# A nanobody against gamma-interferon-inducible lysosomal thiol reductase

The target was gamma-interferon-inducible lysosomal thiol reductase from Ditrysia.

Target sequence: MKTLLIVCLIALSYGVLAKNKKADDNKVKIAVYYESLCPDSKKFITTQLAPVWRDFRGLVKVKMVPYGKSTHDKINGNWSFICHHGPDECYGNKIQACVLKDRSLLDTEKMEIVICLMGQASPDKSIDTCLNVVNKASESSKLKRCASGEQGDNLLASYGDKTDSVMRPLGFVPTIIINEVRNSHSTHMTSTYCKLL

Starting nanobody, numbered sequentially: DVQLVESGGGLVQAGGSLRLSCAASGFTLSDYNVYWGRQAPGKGREWVSGIISIFNVPAYAKSVKGRFTISRDNAKNTLYLQMNNLKPEDTALYYCARPSLSPSKSDYWGQGTQVTVSS

Predicted starting complex, target first:
């Protein structure tokens, strides 16, 4: 835990909150922009993020954004990706994108699976191990099909668009953005941008 | 040895204020996630406020946001909870805590300090 130095910058921003998120307006929102085979992403998620999510679950909301320094383009109508750590990272990002969007999983199960994956030596090859952690081995075939097919491509491209809205390509990985609303009826939001050193 | 000692509780009328203190020893307060919780008689424990230490970001339960302010003094190794506009439903035993680094071990917490808000 103490082996990571984190530098944060604070910005006050004006924003309009989505109607369907009023129940979460009082929580601190932590968005983590990461990639599946990045050692710094693995270390941050397992040693820093996981304790925060588990200990402060009633006070924080965590959003995981797998993509990192990847790029994506359409070639002959299909998505093509170049991932920072090679094709295995692309698959690792897609399997995590598929987990995060799987409607058969609870939000708590999604988080535990992603944390488990990032704790494995090969996150891209560990979906079965981590599904067992939440007793969801039945999702294995569906998630692998998603990660290998058009659904996974579309999901990763969507996470890529979200990442590119921060910076294209992302300048450091992981990038952590912390957003909080000081009053549940306020249009003001405090955004904190953090990176590992 | 890890110790957390709460103080500053007492009896106060509705609308009043109290400042709770939590003196930490055996560890550096700024290196850990720390929080205030409370437990009213006959009710379960409730998260009140915490500092997410790695980001230095305070977080608050909905019931206290805007009325309570968490802070810390690193030189004194002390966590504070400023409670303003107190309501009878804030009556509880208030405790500070530090999560265990191991998921198999319980959190460290103090004995607590009683806050009683009369109408």
């Amino acid at each position: 835990m103490k082996t990571l130095l984190i530098v944060c910058l604070i910005a006050l921003s004006y924003g309009v909150l989505a109607k369907n998120k009023k129940a979460d307006d009082n929580k601190v929102k932590i968005a983590v922009y990461y990639e599946s085979l990045c050692p710094d992403s693995k270390k941050f998620i397992t040693t820093q993020l996981a304790p925060v999510w588990r200990d402060f679950r009633g006070l924080v909301k965590v959003k995981m954004v797998p993509y990192g320094k990847s790029t994506h383009d359409k070639i002959n109508g299909n998505w093509s990706f170049i991932c920072h750590h090679g094709p295995d990272e692309c698959y690792g990002n897609k399997i995590q994108a598929c987990v995060l969007k799987d409607r058969s999983l609870l939000d708590t199960e999604k988080m535990e699976i992603v944390i488990c994956l990032m704790g494995q030596a090969s996150p891209d090859k560990s979906i079965d191990t981590c599904l067992n952690v939440v007793n969801k081995a039945s999702e294995s075939s569906k998630l692998k099909r998603c990660a290998s097919g058009e659904q996974g491509d579309n999901l990763l491209a969507s996470y890529g668009d979200k990442t590119d809205s921060v910076m294209r390509p992302l300048g450091f990985v992981p990038t952590i953005i912390i957003n909080e609303v000081r009053n549940s009826h306020s249009t003001h939001m405090t955004s904190t941008y953090c990176k590992l050193l | 040895d890890v110790q957390l000692v709460e103080s500053g509780g007492g009896l106060v009328q509705a609308g009043g204020s109290l400042r709770l203190s939590c003196a930490a020893s055996g560890f550096t307060l700024s290196d850990y996630n720390v929080y205030w919780g409370r437990q009213a008689p006959g009710k379960g424990r409730e998260w009140v406020s915490g500092i997410i230490s790695i980001f230095n970001v305070p977080a608050y339960a909905k019931s206290v946001k805007g009325r309570f302010t968490i802070s810390r003094d690193n030189a004194k190794n002390t966590l504070y909870l400023q409670m303003n506009n107190l309501k009878p439903e804030d009556t509880a035993l208030y405790y500070c805590a530090r999560p265990s680094l191991s998921p198999s071990k319980s959190d460290y917490w103090g004995q607590g300090t009683q806050v009683t808000v009369s109408s």

All structures and binding outcomes here came from prediction rather than measurement.

## CDR1 and CDR2 around target F56

The first trial, N33Y in CDR1, sharply decreased predicted affinity. The binder's asparagine had rested against target F56, whereas the tyrosine variant could not be placed reliably on the target. The ring may have been too bulky, though no dependable contacts were available to confirm this.

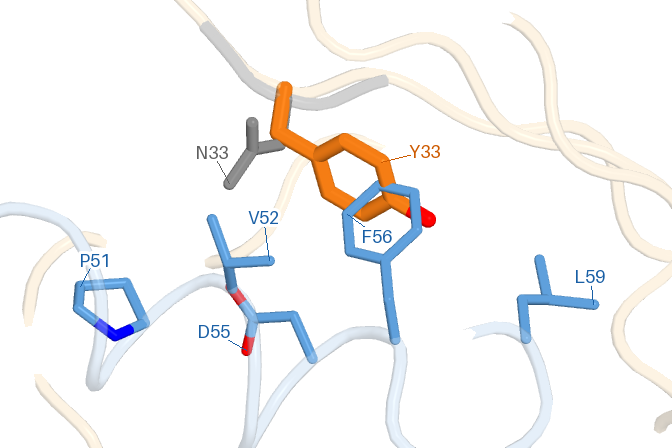
N33Y overlaid on the earlier pose, with the old side chain gray, the new one orange, and target P51, V52, D55, F56 and L59 blue. Here and below, any dashes link polar atoms that lie close in one sampled model; the text counts only contacts that most of the models share.

With G50F/P58G in CDR2, the nanobody was predicted to bind worse than the starting design. Binder G50 had only grazed target F56 and L59; phenylalanine packed against both, plus V28 and V60, while position 58 remained peripheral. However, the binder shifted, separating its I52, V57 and A59 from target F56, V28 and L59, respectively. The ring may have displaced useful packing, but losing the rigid proline could also have contributed.

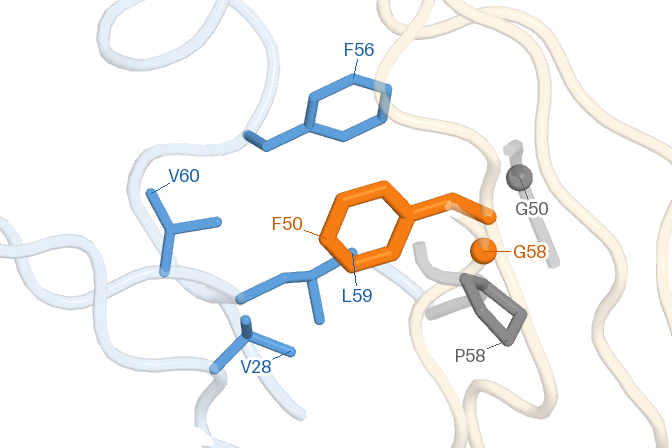
G50F/P58G with target V28, F56, L59 and V60.

Computed binding fell steeply when I52G was tried on the starting design. This CDR2 isoleucine had nestled among target V28, V52, F56 and V60, and without it no trustworthy pose emerged. Glycine presumably left that hydrophobic patch unfilled.

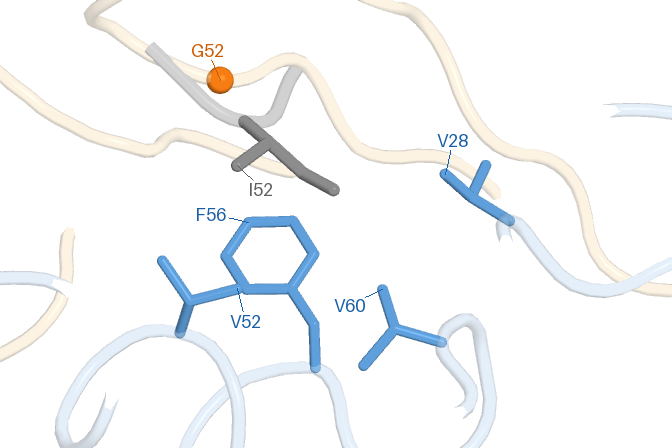
I52G superimposed on the earlier pose, among target V28, V52, F56 and V60.

## CDR3 and CDR1 beside target D55 and F56

S104G/K105G left predicted affinity about the same. Neither CDR3 position touched the target consistently before or after, which probably made these side chains dispensable. The starting nanobody remained the best design so far.

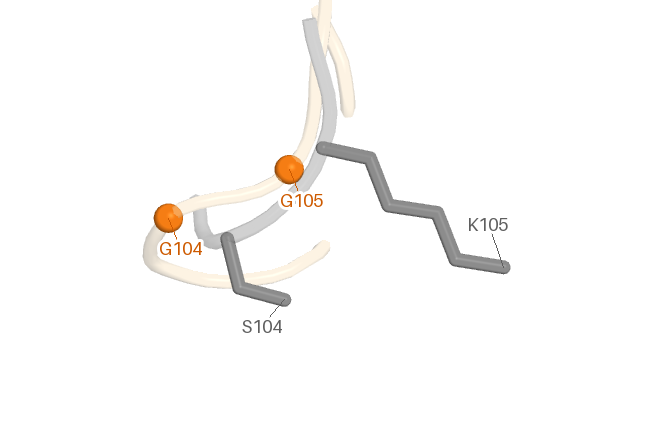
S104G/K105G, with no target residue near enough to draw.

P99G, also in CDR3, strengthened the modelled interaction and was carried forward. Proline had leaned on target D55, which glycine scarcely reached. Elsewhere, binder W47 gained a hydrogen bond to the D55 backbone and binder I54 met target V52, although binder D107 came near the like charge of D55. A more flexible loop may have let the surrounding interface settle.

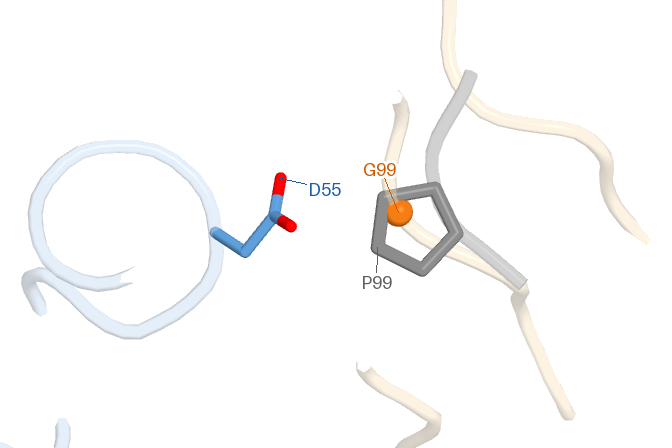
P99G beside target D55.

Adding Y35L/S102G increased predicted affinity again, and both changes were kept. In CDR1, leucine preserved tyrosine's packing against target F56, while position 102 in CDR3 had no lasting contact in either form. The binder's W47 hydrogen bond disappeared, but so did the unfavorable approach of its D107 to target D55. A smaller, nonpolar neighbor may have suited F56, although the trial did not separate the two changes.

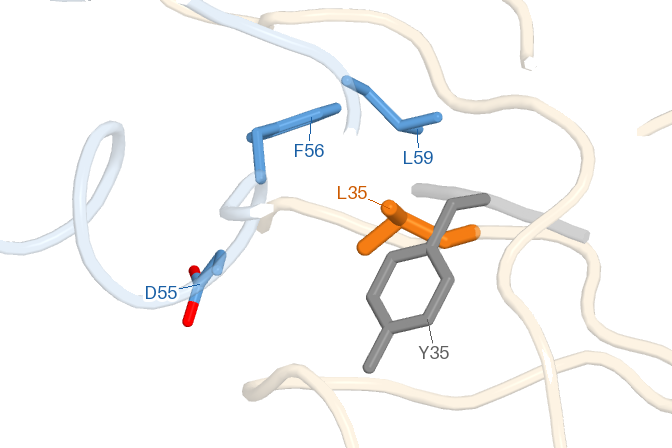
Y35L near target D55, F56 and L59.

L35H was predicted to bind far worse than the best design so far, so leucine stayed. Histidine still touched target F56, but binder N33, F55 and A59 lost their packing against target D55, C194 and L59, respectively. A polar ring may have fitted this hydrophobic spot poorly and disturbed the wider interface.

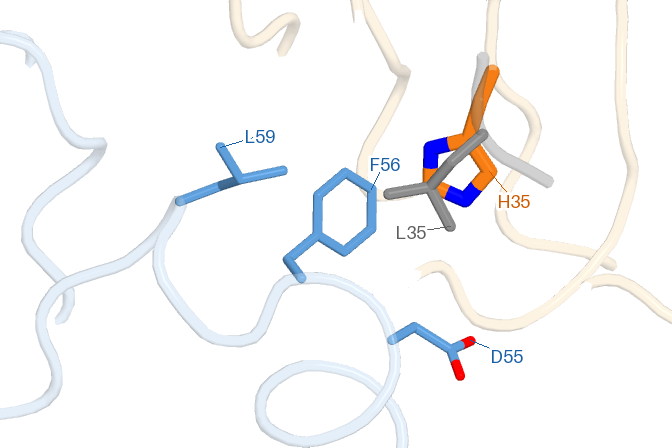
L35H with target D55, F56 and L59.

Computed binding went up with L101G, which joined the retained changes. The CDR3 leucine had merely brushed target R54 and D55, whereas glycine hydrogen-bonded to both through its backbone. Removing the side chain probably let the main chain approach this polar end of the target helix.

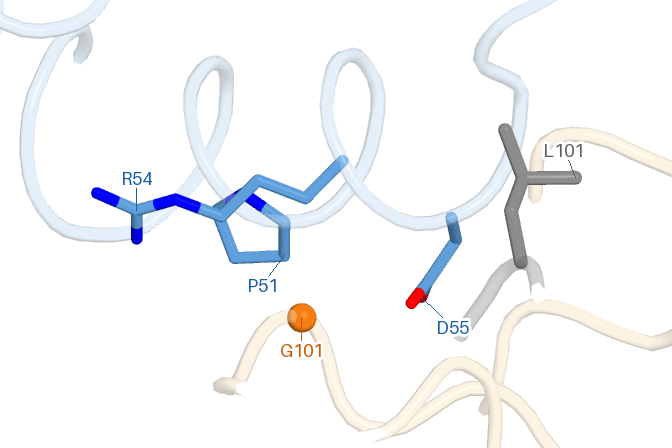
L101G near target P51, R54 and D55, with the old binder overlaid on the new pose.

## The hydrophobic face and its polar rim

I52D greatly weakened the modelled interaction and was dropped. Aspartate kept isoleucine's contacts with target V52 and F56 but lost V28. Binder Y60 also lost its backbone hydrogen bond to target N26, while binder V57 gained packing against target I178. The likely cost was stripping water from a charged group to place it among nonpolar side chains.

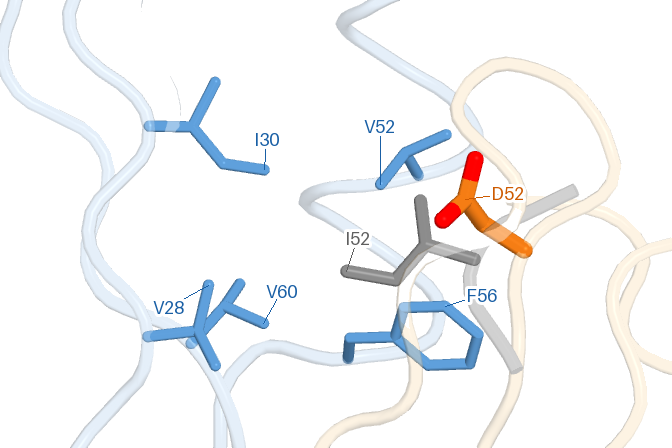
I52D among target V28, I30, V52, F56 and V60.

S106K made little difference to computed binding and was not kept. Serine had formed no stable contact from this CDR3 position; lysine lay against target D55 and hydrogen-bonded to its backbone. These additions brought no evident benefit, perhaps because restraining a long, flexible side chain offset them.

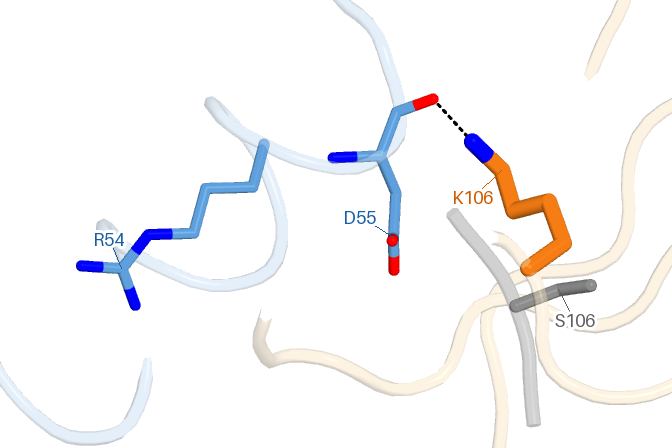
S106K beside target R54 and D55.

Predicted affinity dropped markedly with F55V/S100H, and the pair was discarded. Binder F55 in CDR2 had spanned target I30, F44, I176, I178 and C194, of which valine reached only I178. The binder also lost contacts from I54 to target I6 and from Y60 and K65 to target N26. Histidine at 100 preserved serine's backbone hydrogen bond to target D55, so the contacts pointed toward the missing phenyl ring without isolating its effect.

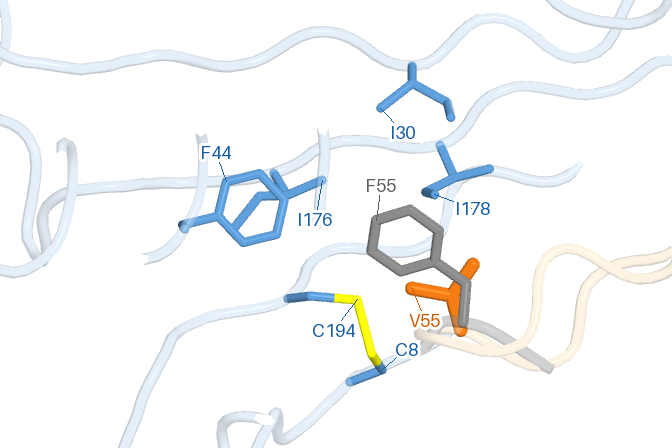
F55V facing target I30, F44, I176, I178 and C194.

N33M/I52L was also expected to hurt binding badly. Binder N33 had hydrogen-bonded to target D55 and touched F56, while binder I52 had packed against target V28, V52 and F56. The variant yielded no reliable pose. Losing the amide, altering the branching at 52, or both could have been responsible, and neither change was retained.

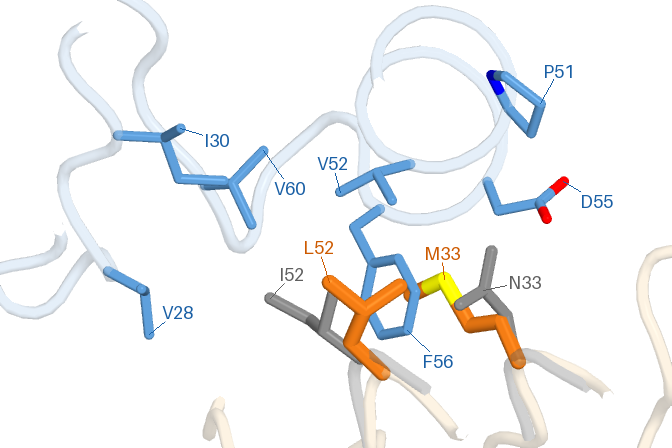
N33M/I52L laid over the earlier pose, with target V28, V52, D55 and F56 among the residues shown.

After S100G, the modelled interaction was essentially unchanged, and serine stayed. Both residues hydrogen-bonded to target D55 through the backbone, as histidine had, suggesting that this CDR3 contact needed no particular side chain.

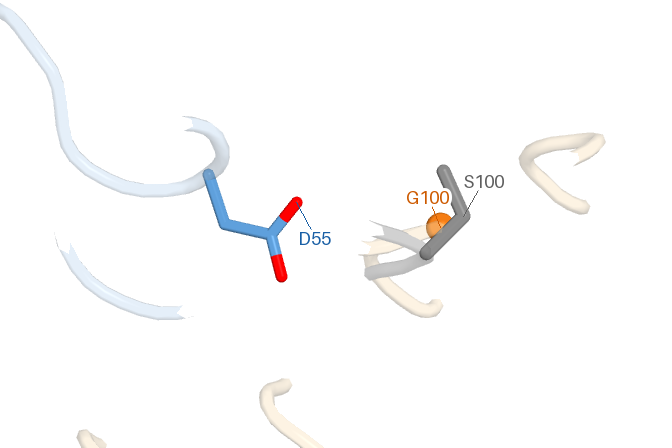
S100G next to target D55.

The N33F/P58I variant was predicted to bind much worse than the best design so far. Phenylalanine packed against target P51, V52 and F56 but gave up asparagine's hydrogen bond to D55. Isoleucine, like proline, only skimmed target V28 and E180. The pose moved, bringing binder V57 onto target I178 and taking binder K65 off target N26. The result fitted a preference for a small polar residue at 33, although P58I may have shared the cost.

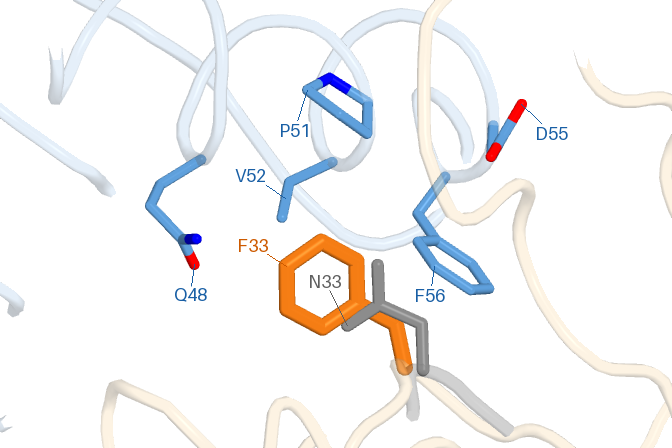
N33F with target Q48, P51, V52, D55 and F56.

F55L, made alone on the best design so far, sent computed binding far down. Leucine held on to target I30 and I178 but lost F44, I176 and C194, and binder Y60 no longer hydrogen-bonded to target N26. Hydrophobicity alone apparently could not replace the reach and broad face of the aromatic ring.

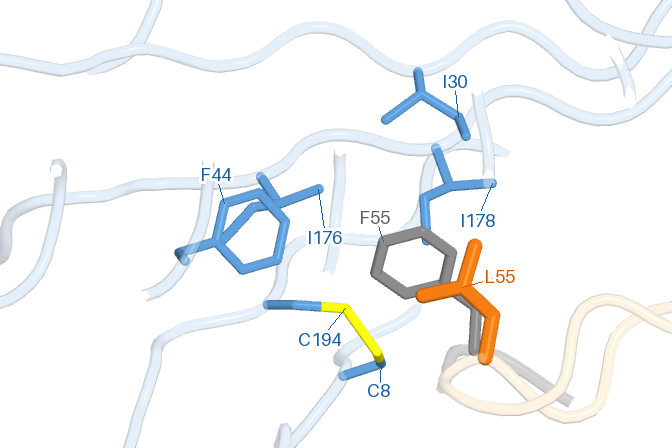
F55L facing target I30, F44, I176, I178 and C194.

## The whole interface

The best design overall carried Y35L/P99G/L101G/S102G. It had a confidently modelled interface and was predicted to bind far better than the starting nanobody.

Final sequence: DVQLVESGGGLVQAGGSLRLSCAASGFTLSDYNVLWGRQAPGKGREWVSGIISIFNVPAYAKSVKGRFTISRDNAKNTLYLQMNNLKPEDTALYYCARGSGGPSKSDYWGQGTQVTVSS

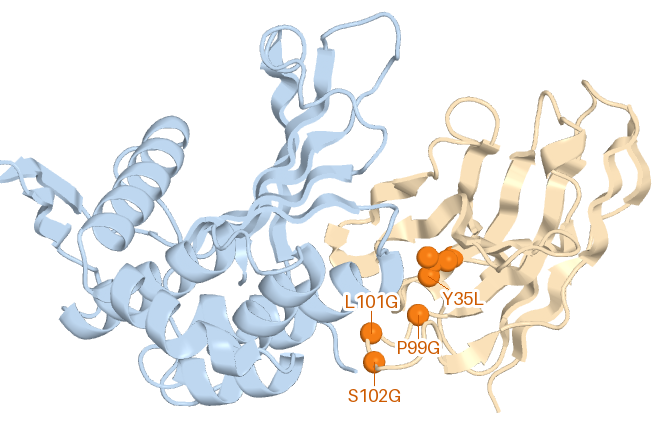
The final complex, with the target pale blue, the binder pale orange and the side chains that differ from the start as orange spheres.

The predictions favored a binder with a hydrophobic CDR2 core: isoleucine at 52 against target V28, V52 and F56, and phenylalanine at 55 across target I30, F44, I176, I178 and C194. Binder W47, I54, V57 and A59 added packing, and Y60, K62 and K65 met target N26, though none of these was varied.

In CDR1, the preferred residues were a small polar asparagine at 33, hydrogen-bonded to target D55, and a nonpolar leucine at 35 beside target F56. In CDR3, glycines at 99 and 101 were favored, with the backbone at 100 and 101 engaging the target's R54–D55 edge. The predictions argued against shrinking or charging the hydrophobic anchors, enlarging position 33, putting histidine at 35, or gaining new packing at the expense of the established pose.